The target, a bacterial helix-turn-helix domain-containing protein: MAKQPIYLTKEEREFVENYAKNGSHNAHLITRAKILLTLDRTGKKDHMRISRTAERHDVSRNTVYNIIDDFHNSKDITEFLTRKKRETPPVPAKIDGEVEAHIIALACSEVPEGYSRWTVRLIAEKAVELKIIDSISYVSVHHILKKHNLSLI

The starting design, a 65-residue minibinder: SRRRERAEIMEQLARRAARRFERIVRIAAAAGVELSEAQLRRIARHLQEDLDEQLRAVIADFADD

Predicted structure:
């Protein structure tokens, strides 16, 4: 658990709290929201273990592990709660499947001479230098790597 | 049983890691991006490291119960 902690922004936490209070939502989505709030480490000195989280919410431990994994693979909190992939236009901004693939390939290539390791900033700089994309923020690189469970690079 | 539950969770985590590797390969193939053998090994290594971290967390969680 400590190696994949969940930290919600103030806005995200407020959204999830309000979602969980609305009884008109699907019961399993309400439970999903409540589990996420239990797992949120923001502002807490201690964290609840997976087994106690599962017991508290009357779900299997596997369900809790799947929720943790789903959160880390979701682009935003709305996608997480609804389990829908984003239905936005196929060409959002500048980052499409080809750019995503090139970023992954770059992150998994040898570290450039003169550097000790890849960082999200270095990947973003090299992506522009190699003309993979005209510009890209290091936050976007982070999201791509997190989406594919490569954030340990 | 708790031992069976642990085994089921660990198996599911391993399957998800395998599906993540396959997804990356599919994304690269669809985009026409060739991944070298070295790149594929690095992807696999990182996904395995992520899986190992998750498995250690599962083992620790069940040991405390």
């Amino acid at each position: 658990m400590a190696k994949q902690p969940i930290y919600l922004t103030k806005e995200e936490r407020e959204f999830v709290e309000n979602y969980a209070k609305n009884g008109s939502h699907n019961a399993h989505l309400i439970t999903r929201a409540k589990i996420l709030l239990t797992l949120d480490r923001t502002g807490k000195k201690d964290h609840m273990r997976i087994s106690r989280t599962a017991e508290r919410h009357d779900v299997s431990r596997n369900t809790v592990y799947n929720i943790i994994d789903d959160f880390h693979n979701s682009k935003d909190i709305t996608e997480f709660l609804t389990r829908k992939k984003r239905e936005t236009p196929p060409v959002p901004a500048k980052i499409d499947g080809e750019v995503e693939a090139h970023i992954i390939a770059l992150a998994c290539s040898e570290v450039p001479e003169g550097y000790s390791r890849w960082t999200v900033r270095l990947i973003a700089e090299k992506a522009v230098e190699l003309k993979i994309i005209d510009s890209i923020s290091y936050v976007s690189v982070h999201h791509i790597l997190k989406k594919h469970n490569l954030s340990l690079i | 049983s708790r031992r069976r539950e642990r085994a089921e969770i660990m198996e599911q985590l391993a399957r998800r890691a395998a599906r993540r590797f396959e997804r990356i390969v599919r994304i690269a193939a669809a985009a026409g991006v060739e991944l070298s053998e070295a790149q594929l090994r690095r992807i696999a290594r990182h996904l395995q490291e992520d899986l190992d971290e998750q498995l250690r967390a599962v083992i620790a969680d069940f040991a405390d119960d």

The binder laid two helices across a site with two distinct regions. One was largely nonpolar, built around target Ala101, Ala105, Cys108 and Leu150. The other was rich in charge and included target Arg49, Arg61 and Asp69, along with Tyr65.

All structures and effects on binding described here were computed predictions, and none was measured. Each variant carried one change to the parent sequence, meaning the best binder design up to that point.

## Variant 1: Asp50→Asn

Binder Asp50, in the second helix, hydrogen-bonded to target Asn149. Changing it to Asn gave a binder predicted to be looser than the parent sequence. The variant had no reliable placement on the target, so no contacts could explain why losing the charge hurt.

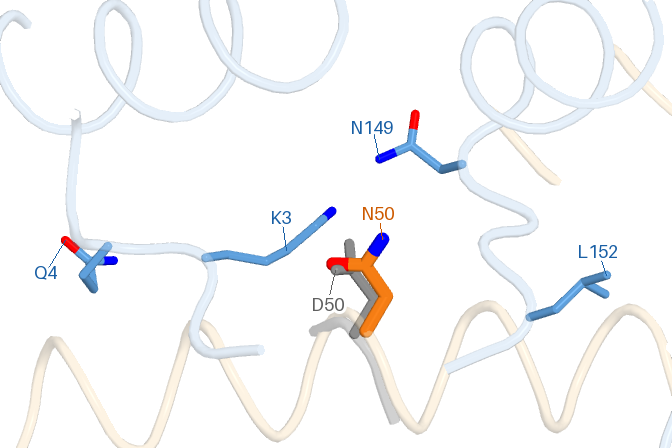
Asp50→Asn, with the old side chain in gray, the new one in orange, and target Lys3, Gln4, Asn149 and Leu152 in blue. Each close-up shows one of several predicted models, with close polar atoms joined by dashes; the text follows the consensus of the predictions, so the two can differ.

## Variant 2: Asp64→Tyr

At the end of the second helix, binder Asp64 formed a salt bridge with target Arg49. The Tyr variant was predicted to associate less readily than the parent sequence, and its position on the target was uncertain. A neutral ring cannot form a salt bridge, which may have been the cost.

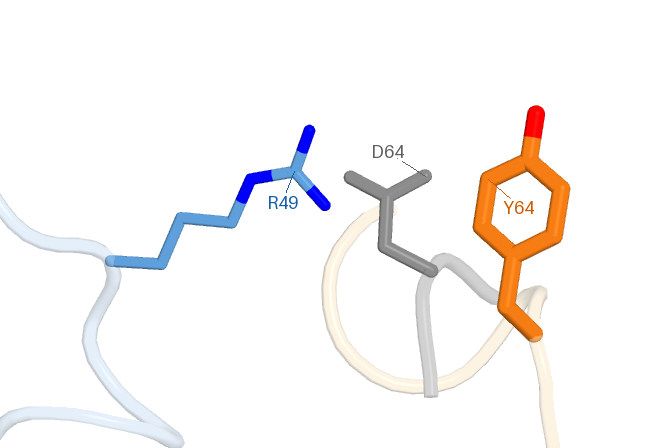
Asp64→Tyr beside target Arg49, with the variant overlaid on the parent's pose.

## Variant 3: Arg23→Gly

Binder Arg23, in the first helix, rested against target His148 and hydrogen-bonded to the backbone of target Lys147. With Gly there, the complex was expected to form less readily. No dependable arrangement emerged. Besides removing the side chain, glycine makes the backbone more flexible and probably weakened the helix.

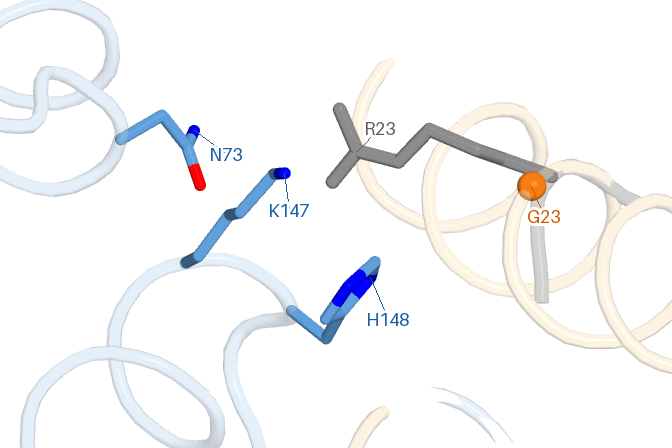
Arg23→Gly overlaid on the parent's pose, near target Asn73, Lys147 and His148.

## Variant 4: Asp64→Glu

Binder Asp64, the partner of target Arg49, was lengthened to Glu. The result was predicted to bind about as tightly as the parent sequence and was not carried forward. Glu kept the salt bridge and packing and added a backbone hydrogen bond to the same arginine. Taken with the Tyr result, this suggested that charge mattered more than exact length.

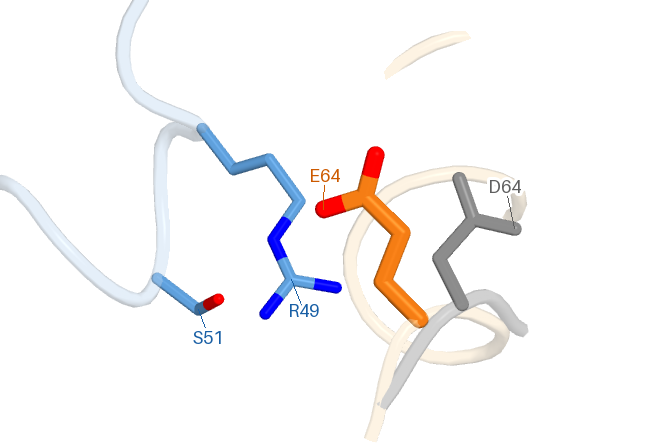
Asp64→Glu with target Arg49 and Ser51.

## Variant 5: Arg42→Met

In the second helix, binder Arg42 lay against target Cys108, hydrogen-bonded to its backbone and formed a salt bridge with target Glu110. The Met variant was computed to associate less readily than the parent sequence and could not be placed with confidence. Methionine is long but can replace neither polar interaction, a plausible reason for the loss.

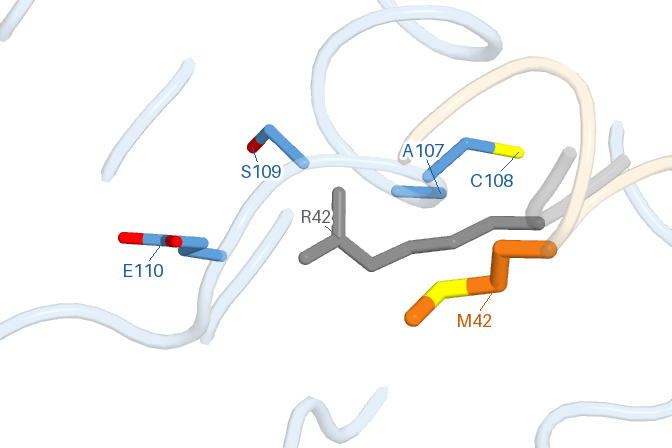
Arg42→Met with target Ala107, Cys108, Ser109 and Glu110.

## Variant 6: Gln39→Glu

Binder Gln39, early in the second helix, hydrogen-bonded to the backbone of target Ala105. After the change to Glu, the complex was predicted to form less readily, and its geometry was unresolved. An amide can donate a hydrogen bond to a backbone carbonyl whereas a carboxylate cannot, so that link was probably broken.

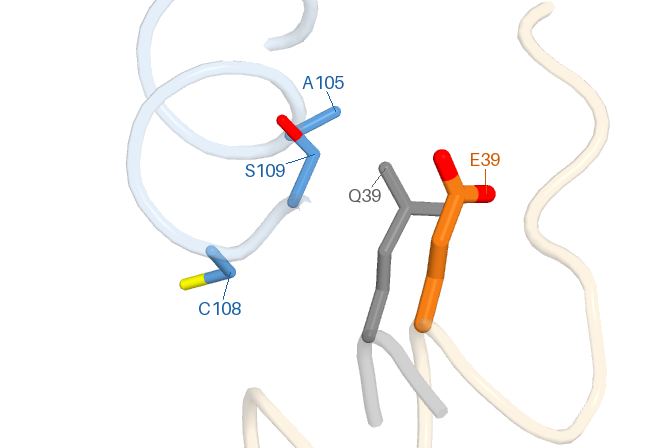
Gln39→Glu with target Ala105, Cys108 and Ser109.

## Variant 7: Ile27→Ala

Binder Ile27, in the first helix, sat against target Ala101. Trimming it to Ala made a looser predicted binder than the parent sequence, with no well-defined binding mode. A target alanine projects very little, so the binder probably had to supply the bulk for this contact.

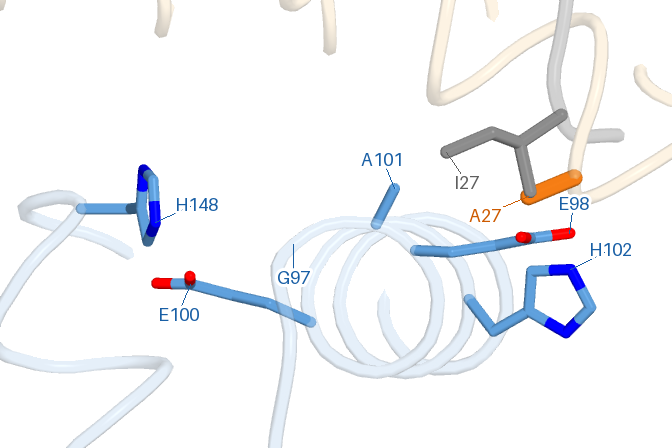
Ile27→Ala near target Glu98, Glu100, Ala101 and His148.

## Variant 8: Ala31→Pro

Near the end of the first helix, binder Ala31 touched target Glu98. The Pro variant was expected to associate less readily than the parent sequence, and its placement was unreliable. Proline lacks the backbone NH needed for helical hydrogen bonding and may have distorted this turn.

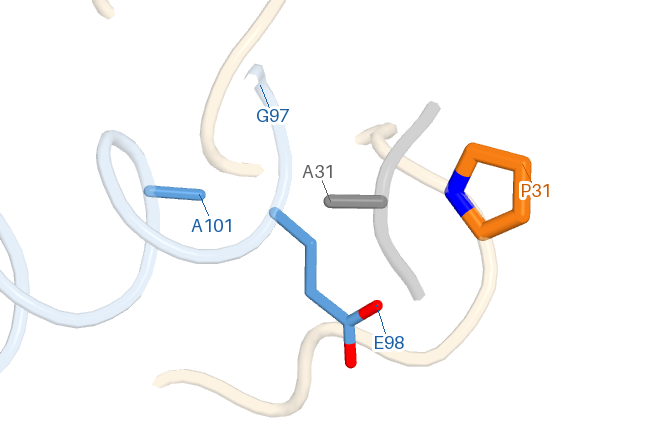
Ala31→Pro overlaid on the parent's pose, with target Gly97, Glu98 and Ala101.

## Variant 9: His46→Met

Binder His46, in the second helix, contacted target Ile153. With Met in its place, the complex was predicted to form far more readily, and this variant became the parent sequence.

Met46 nestled among target Cys108, Leu150, Ser151, Leu152 and Ile153, and its backbone hydrogen-bonded to that of target Ser151. Binder Arg45, Glu49 and Asp50 gained packing against target Ile153, Ser151 and Asn149, respectively. The flexible, nonpolar side chain apparently seated this target loop against the helix, outweighing the loss of the salt bridge between binder Asp64 and target Arg49.

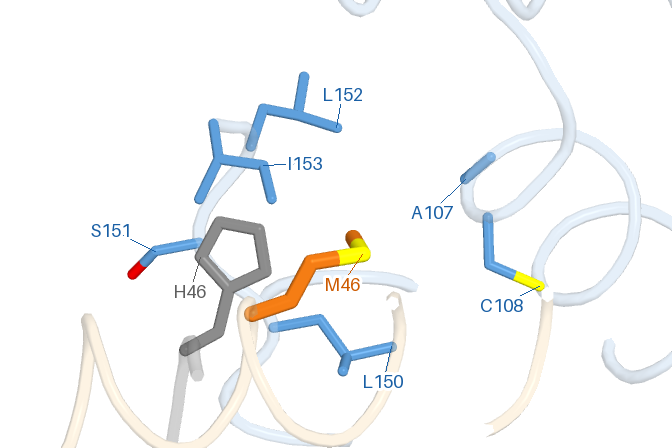
His46→Met with target Ala107, Cys108 and Leu150 through Ile153.

## Variant 10: Asp50→Asn

Binder Asp50, which now both packed against and hydrogen-bonded to target Asn149, was again changed to Asn. This time the binder was predicted to be tighter, and it became the parent sequence.

Asn50 kept those contacts and added a hydrogen bond to target Ser151, although binder Arg20 lost its hydrogen bond to target Asn149. The same change had been unfavorable alongside binder His46, so Met46 had probably brought the serine within reach. The value of a change can depend on its neighbors.

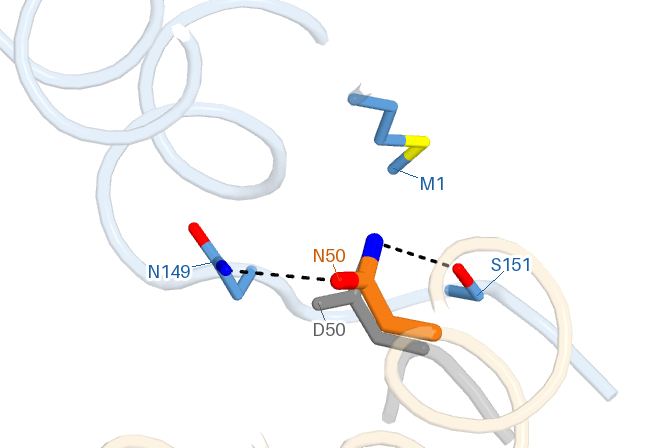
Asp50→Asn with target Met1, Asn149 and Ser151.

## Variant 11: Ile43→Tyr

Binder Ile43, one turn from Met46, pressed against target Cys108. The Tyr variant was predicted to associate far less readily than the parent sequence, and no trustworthy pose was found. The large ring and its hydroxyl probably did not fit this closely packed, nonpolar spot.

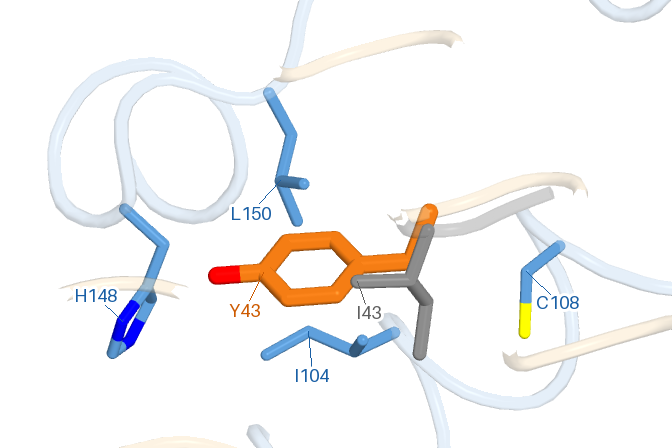
Ile43→Tyr overlaid on the parent's pose, with target Ile104, Cys108, His148 and Leu150.

## Variant 12: Ala60→Val

Late in the second helix, binder Ala60 only grazed target Lys3. With Val, the complex was expected to form about as readily, and the parent sequence was retained. Val made no consistent target contact, while packing was lost between binder Glu5 and target Arg61 and between binder Asp61 and target Tyr65. The position appeared to be peripheral.

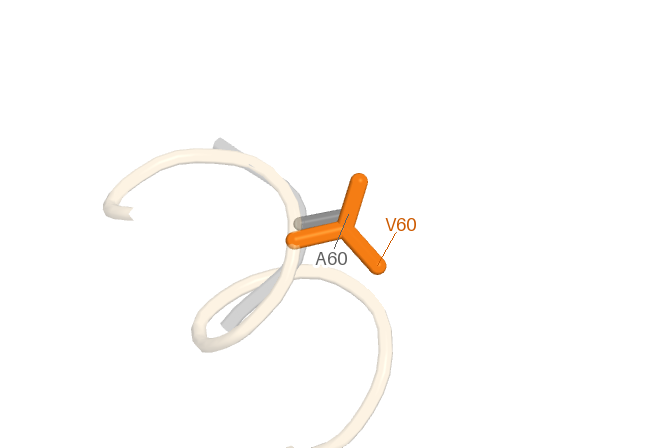
Ala60→Val, with the parent overlaid on the variant's pose and no target residue near enough to draw.

## Variant 13: Met46→Arg

Binder Met46, lodged between target Cys108 and the loop from Leu150 to Ile153, was changed to Arg. The resulting binder was predicted to be far looser than the parent sequence.

Arg hydrogen-bonded to the backbone of target Leu150 and Ser151 and still touched both loop leucines, but the binder shifted. Despite some new contacts elsewhere, binder Arg45 lost target Ile153, and binder Glu49 and Asn50 lost target Ser151. The new hydrogen bonds apparently could not compensate for placing a charge in nonpolar surroundings.

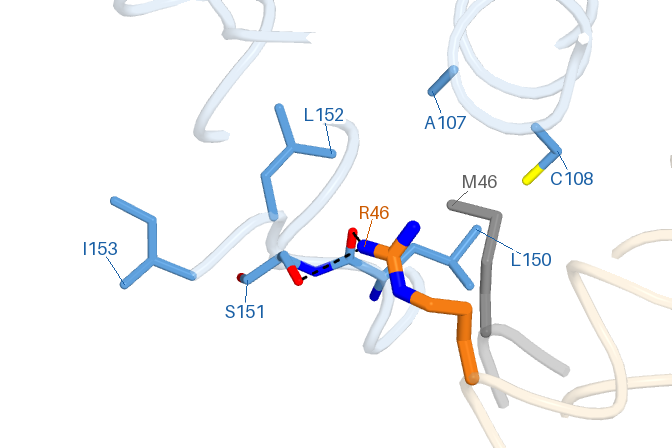
Met46→Arg with target Ala107, Cys108 and Leu150 through Ile153.

## Variant 14: Leu35→Ile

Binder Leu35, in the loop between the helices, leaned on target Ala105. The Ile variant was computed to associate far less readily than the parent sequence. Ile touched the same alanine, so the contacts did not explain the result. Branching closer to the backbone may have strained the loop.

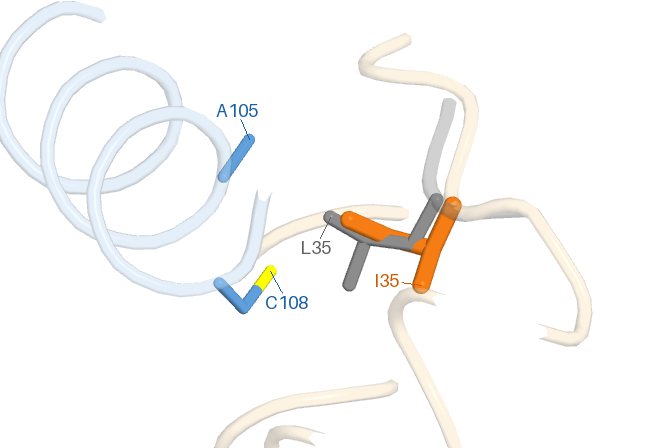
Leu35→Ile with target Ala105 and Cys108.

## Variant 15: Ile24→Tyr

Binder Ile24, in the first helix, packed against target His148 and Leu150. With Tyr, the complex was predicted to form far less readily. Tyr left both partners, reaching instead to target Ile104 and hydrogen-bonding to the backbone of target Ala101 and Ala105. The original compact, nonpolar fit seemed to be worth more than these bonds.

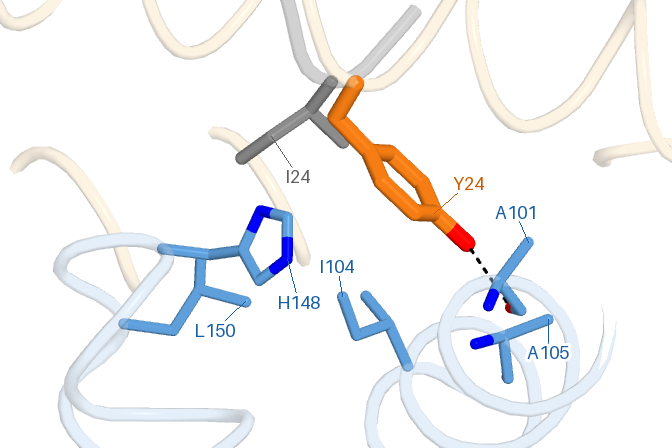
Ile24→Tyr with target Ala101, Ile104, Ala105, His148 and Leu150.

## Variant 16: Ala28→Arg

Binder Ala28, in the first helix, made only marginal contact with target Ala101. Changing it to Arg gave a far looser predicted binder than the parent sequence. The contact stayed marginal, and binder Asp61 lost its packing against target Tyr65, which hardly explained so large an effect. A long, charged side chain may have disturbed the binder's own packing.

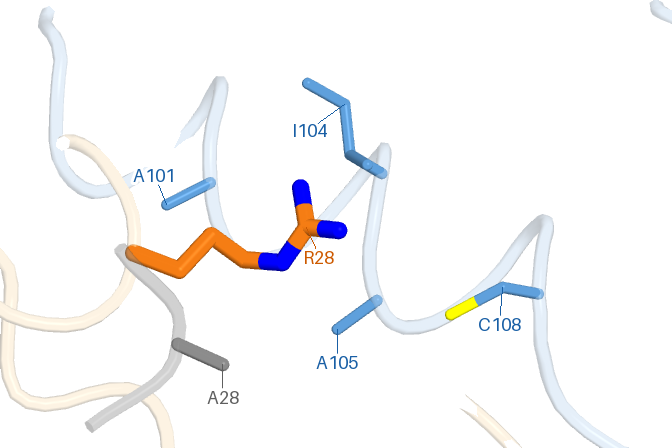
Ala28→Arg with target Ala101, Ile104, Ala105 and Cys108.

## Variant 17: Gln12→Asp

Binder Gln12, in the first helix, lightly brushed target Asn62. The Asp variant was predicted to associate more readily and became the parent sequence. Asp only skimmed target Asn62 and Asn66, so direct contacts did not account for the gain. One possibility was that a negative charge suited the neighborhood of target Arg61.

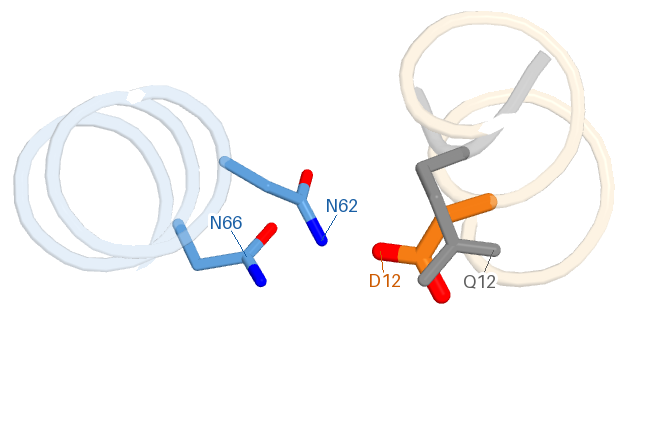
Gln12→Asp with target Asn62 and Asn66.

## Variant 18: Phe62→Trp

Binder Phe62, late in the second helix, lay against target Arg61. With Trp, the complex was expected to form less readily. Trp found no lasting partner on the target. Binder Arg20 regained its hydrogen bond to target Asn149, but binder Ile9 lost target Tyr65, and binder Arg16 lost its salt bridges to target Asp69 and Asp70. The larger ring probably unsettled this end of the interface.

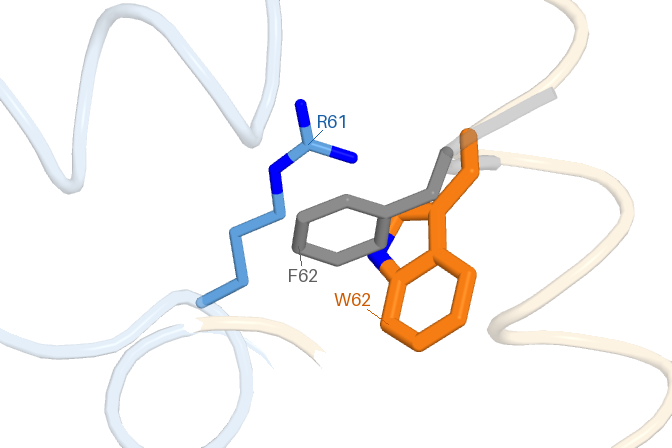
Phe62→Trp beside target Arg61, with the parent overlaid on the variant's pose.

## Variant 19: Arg23→His

Binder Arg23, which by now had no persistent target contact, was changed to His. The binder was predicted to be about as tight as the parent sequence, which was kept. His touched target Pro89 to no evident benefit. Together with the Gly result, this suggested that supporting the helix mattered more here than any particular contact.

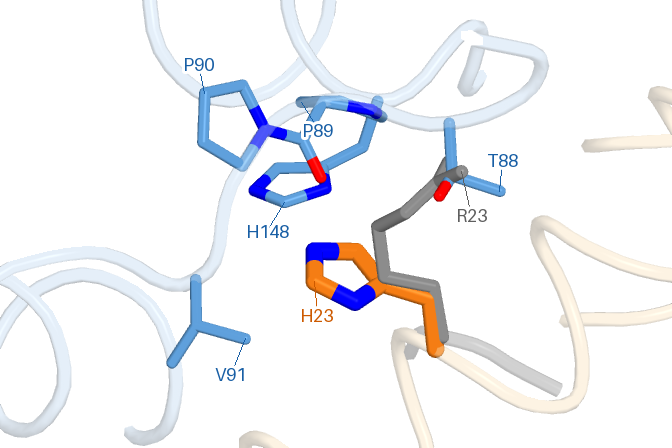
Arg23→His with target Thr88, Pro89, Pro90, Val91 and His148.

## The final design and its interface

The best design overall was variant 17, which combined His46→Met, Asp50→Asn and Gln12→Asp. It had a confidently modelled interface and was predicted to bind far better than the starting design.

Its sequence: SRRRERAEIMEDLARRAARRFERIVRIAAAAGVELSEAQLRRIARMLQENLDEQLRAVIADFADD

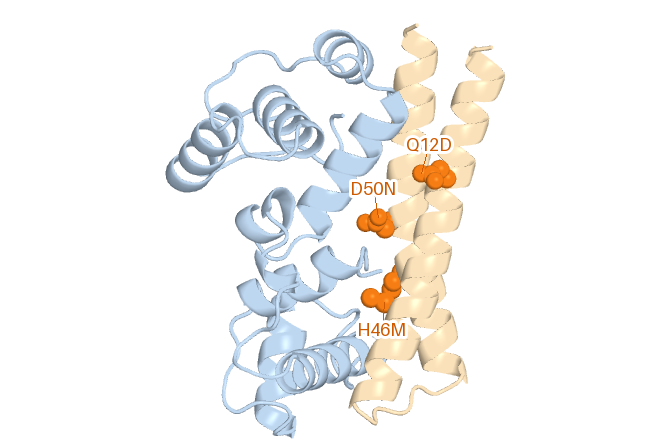
The whole final complex, with the target in pale blue, the binder in pale orange, and the side chains of binder Asp12, Met46 and Asn50 as orange spheres.

Above all, the predictions favored a flexible, nonpolar side chain at binder position 46, where Met fitted between target Cys108 and the loop around target Leu150. With Met in place, they preferred a neutral amide at position 50, bonded to target Asn149 and Ser151. Nearby, binder Ile24, Ile27, Leu35 and Ile43 supplied aliphatic packing that appeared sensitive to size and shape. The hydrogen-bond donors Gln39 and Arg42 were also preferred to their replacements, though only tested in the starting binder.

In the charged region, the favored design paired binder Arg16 and Arg20 with target Asp69, and binder Asp61 and Asp65 with target Arg61, although these positions were never varied. The comparisons there supported Asp at binder position 12, Phe at 62 and either acid at 64.

The predictions argued against Tyr at binder positions 24, 43 and 64, Trp at 62, Arg at 28 and 46, Ala at 27, Ile at 35, and helix-weakening residues such as Gly at 23 and Pro at 31. Added hydrogen bonds were not favored when they came at the expense of close nonpolar packing.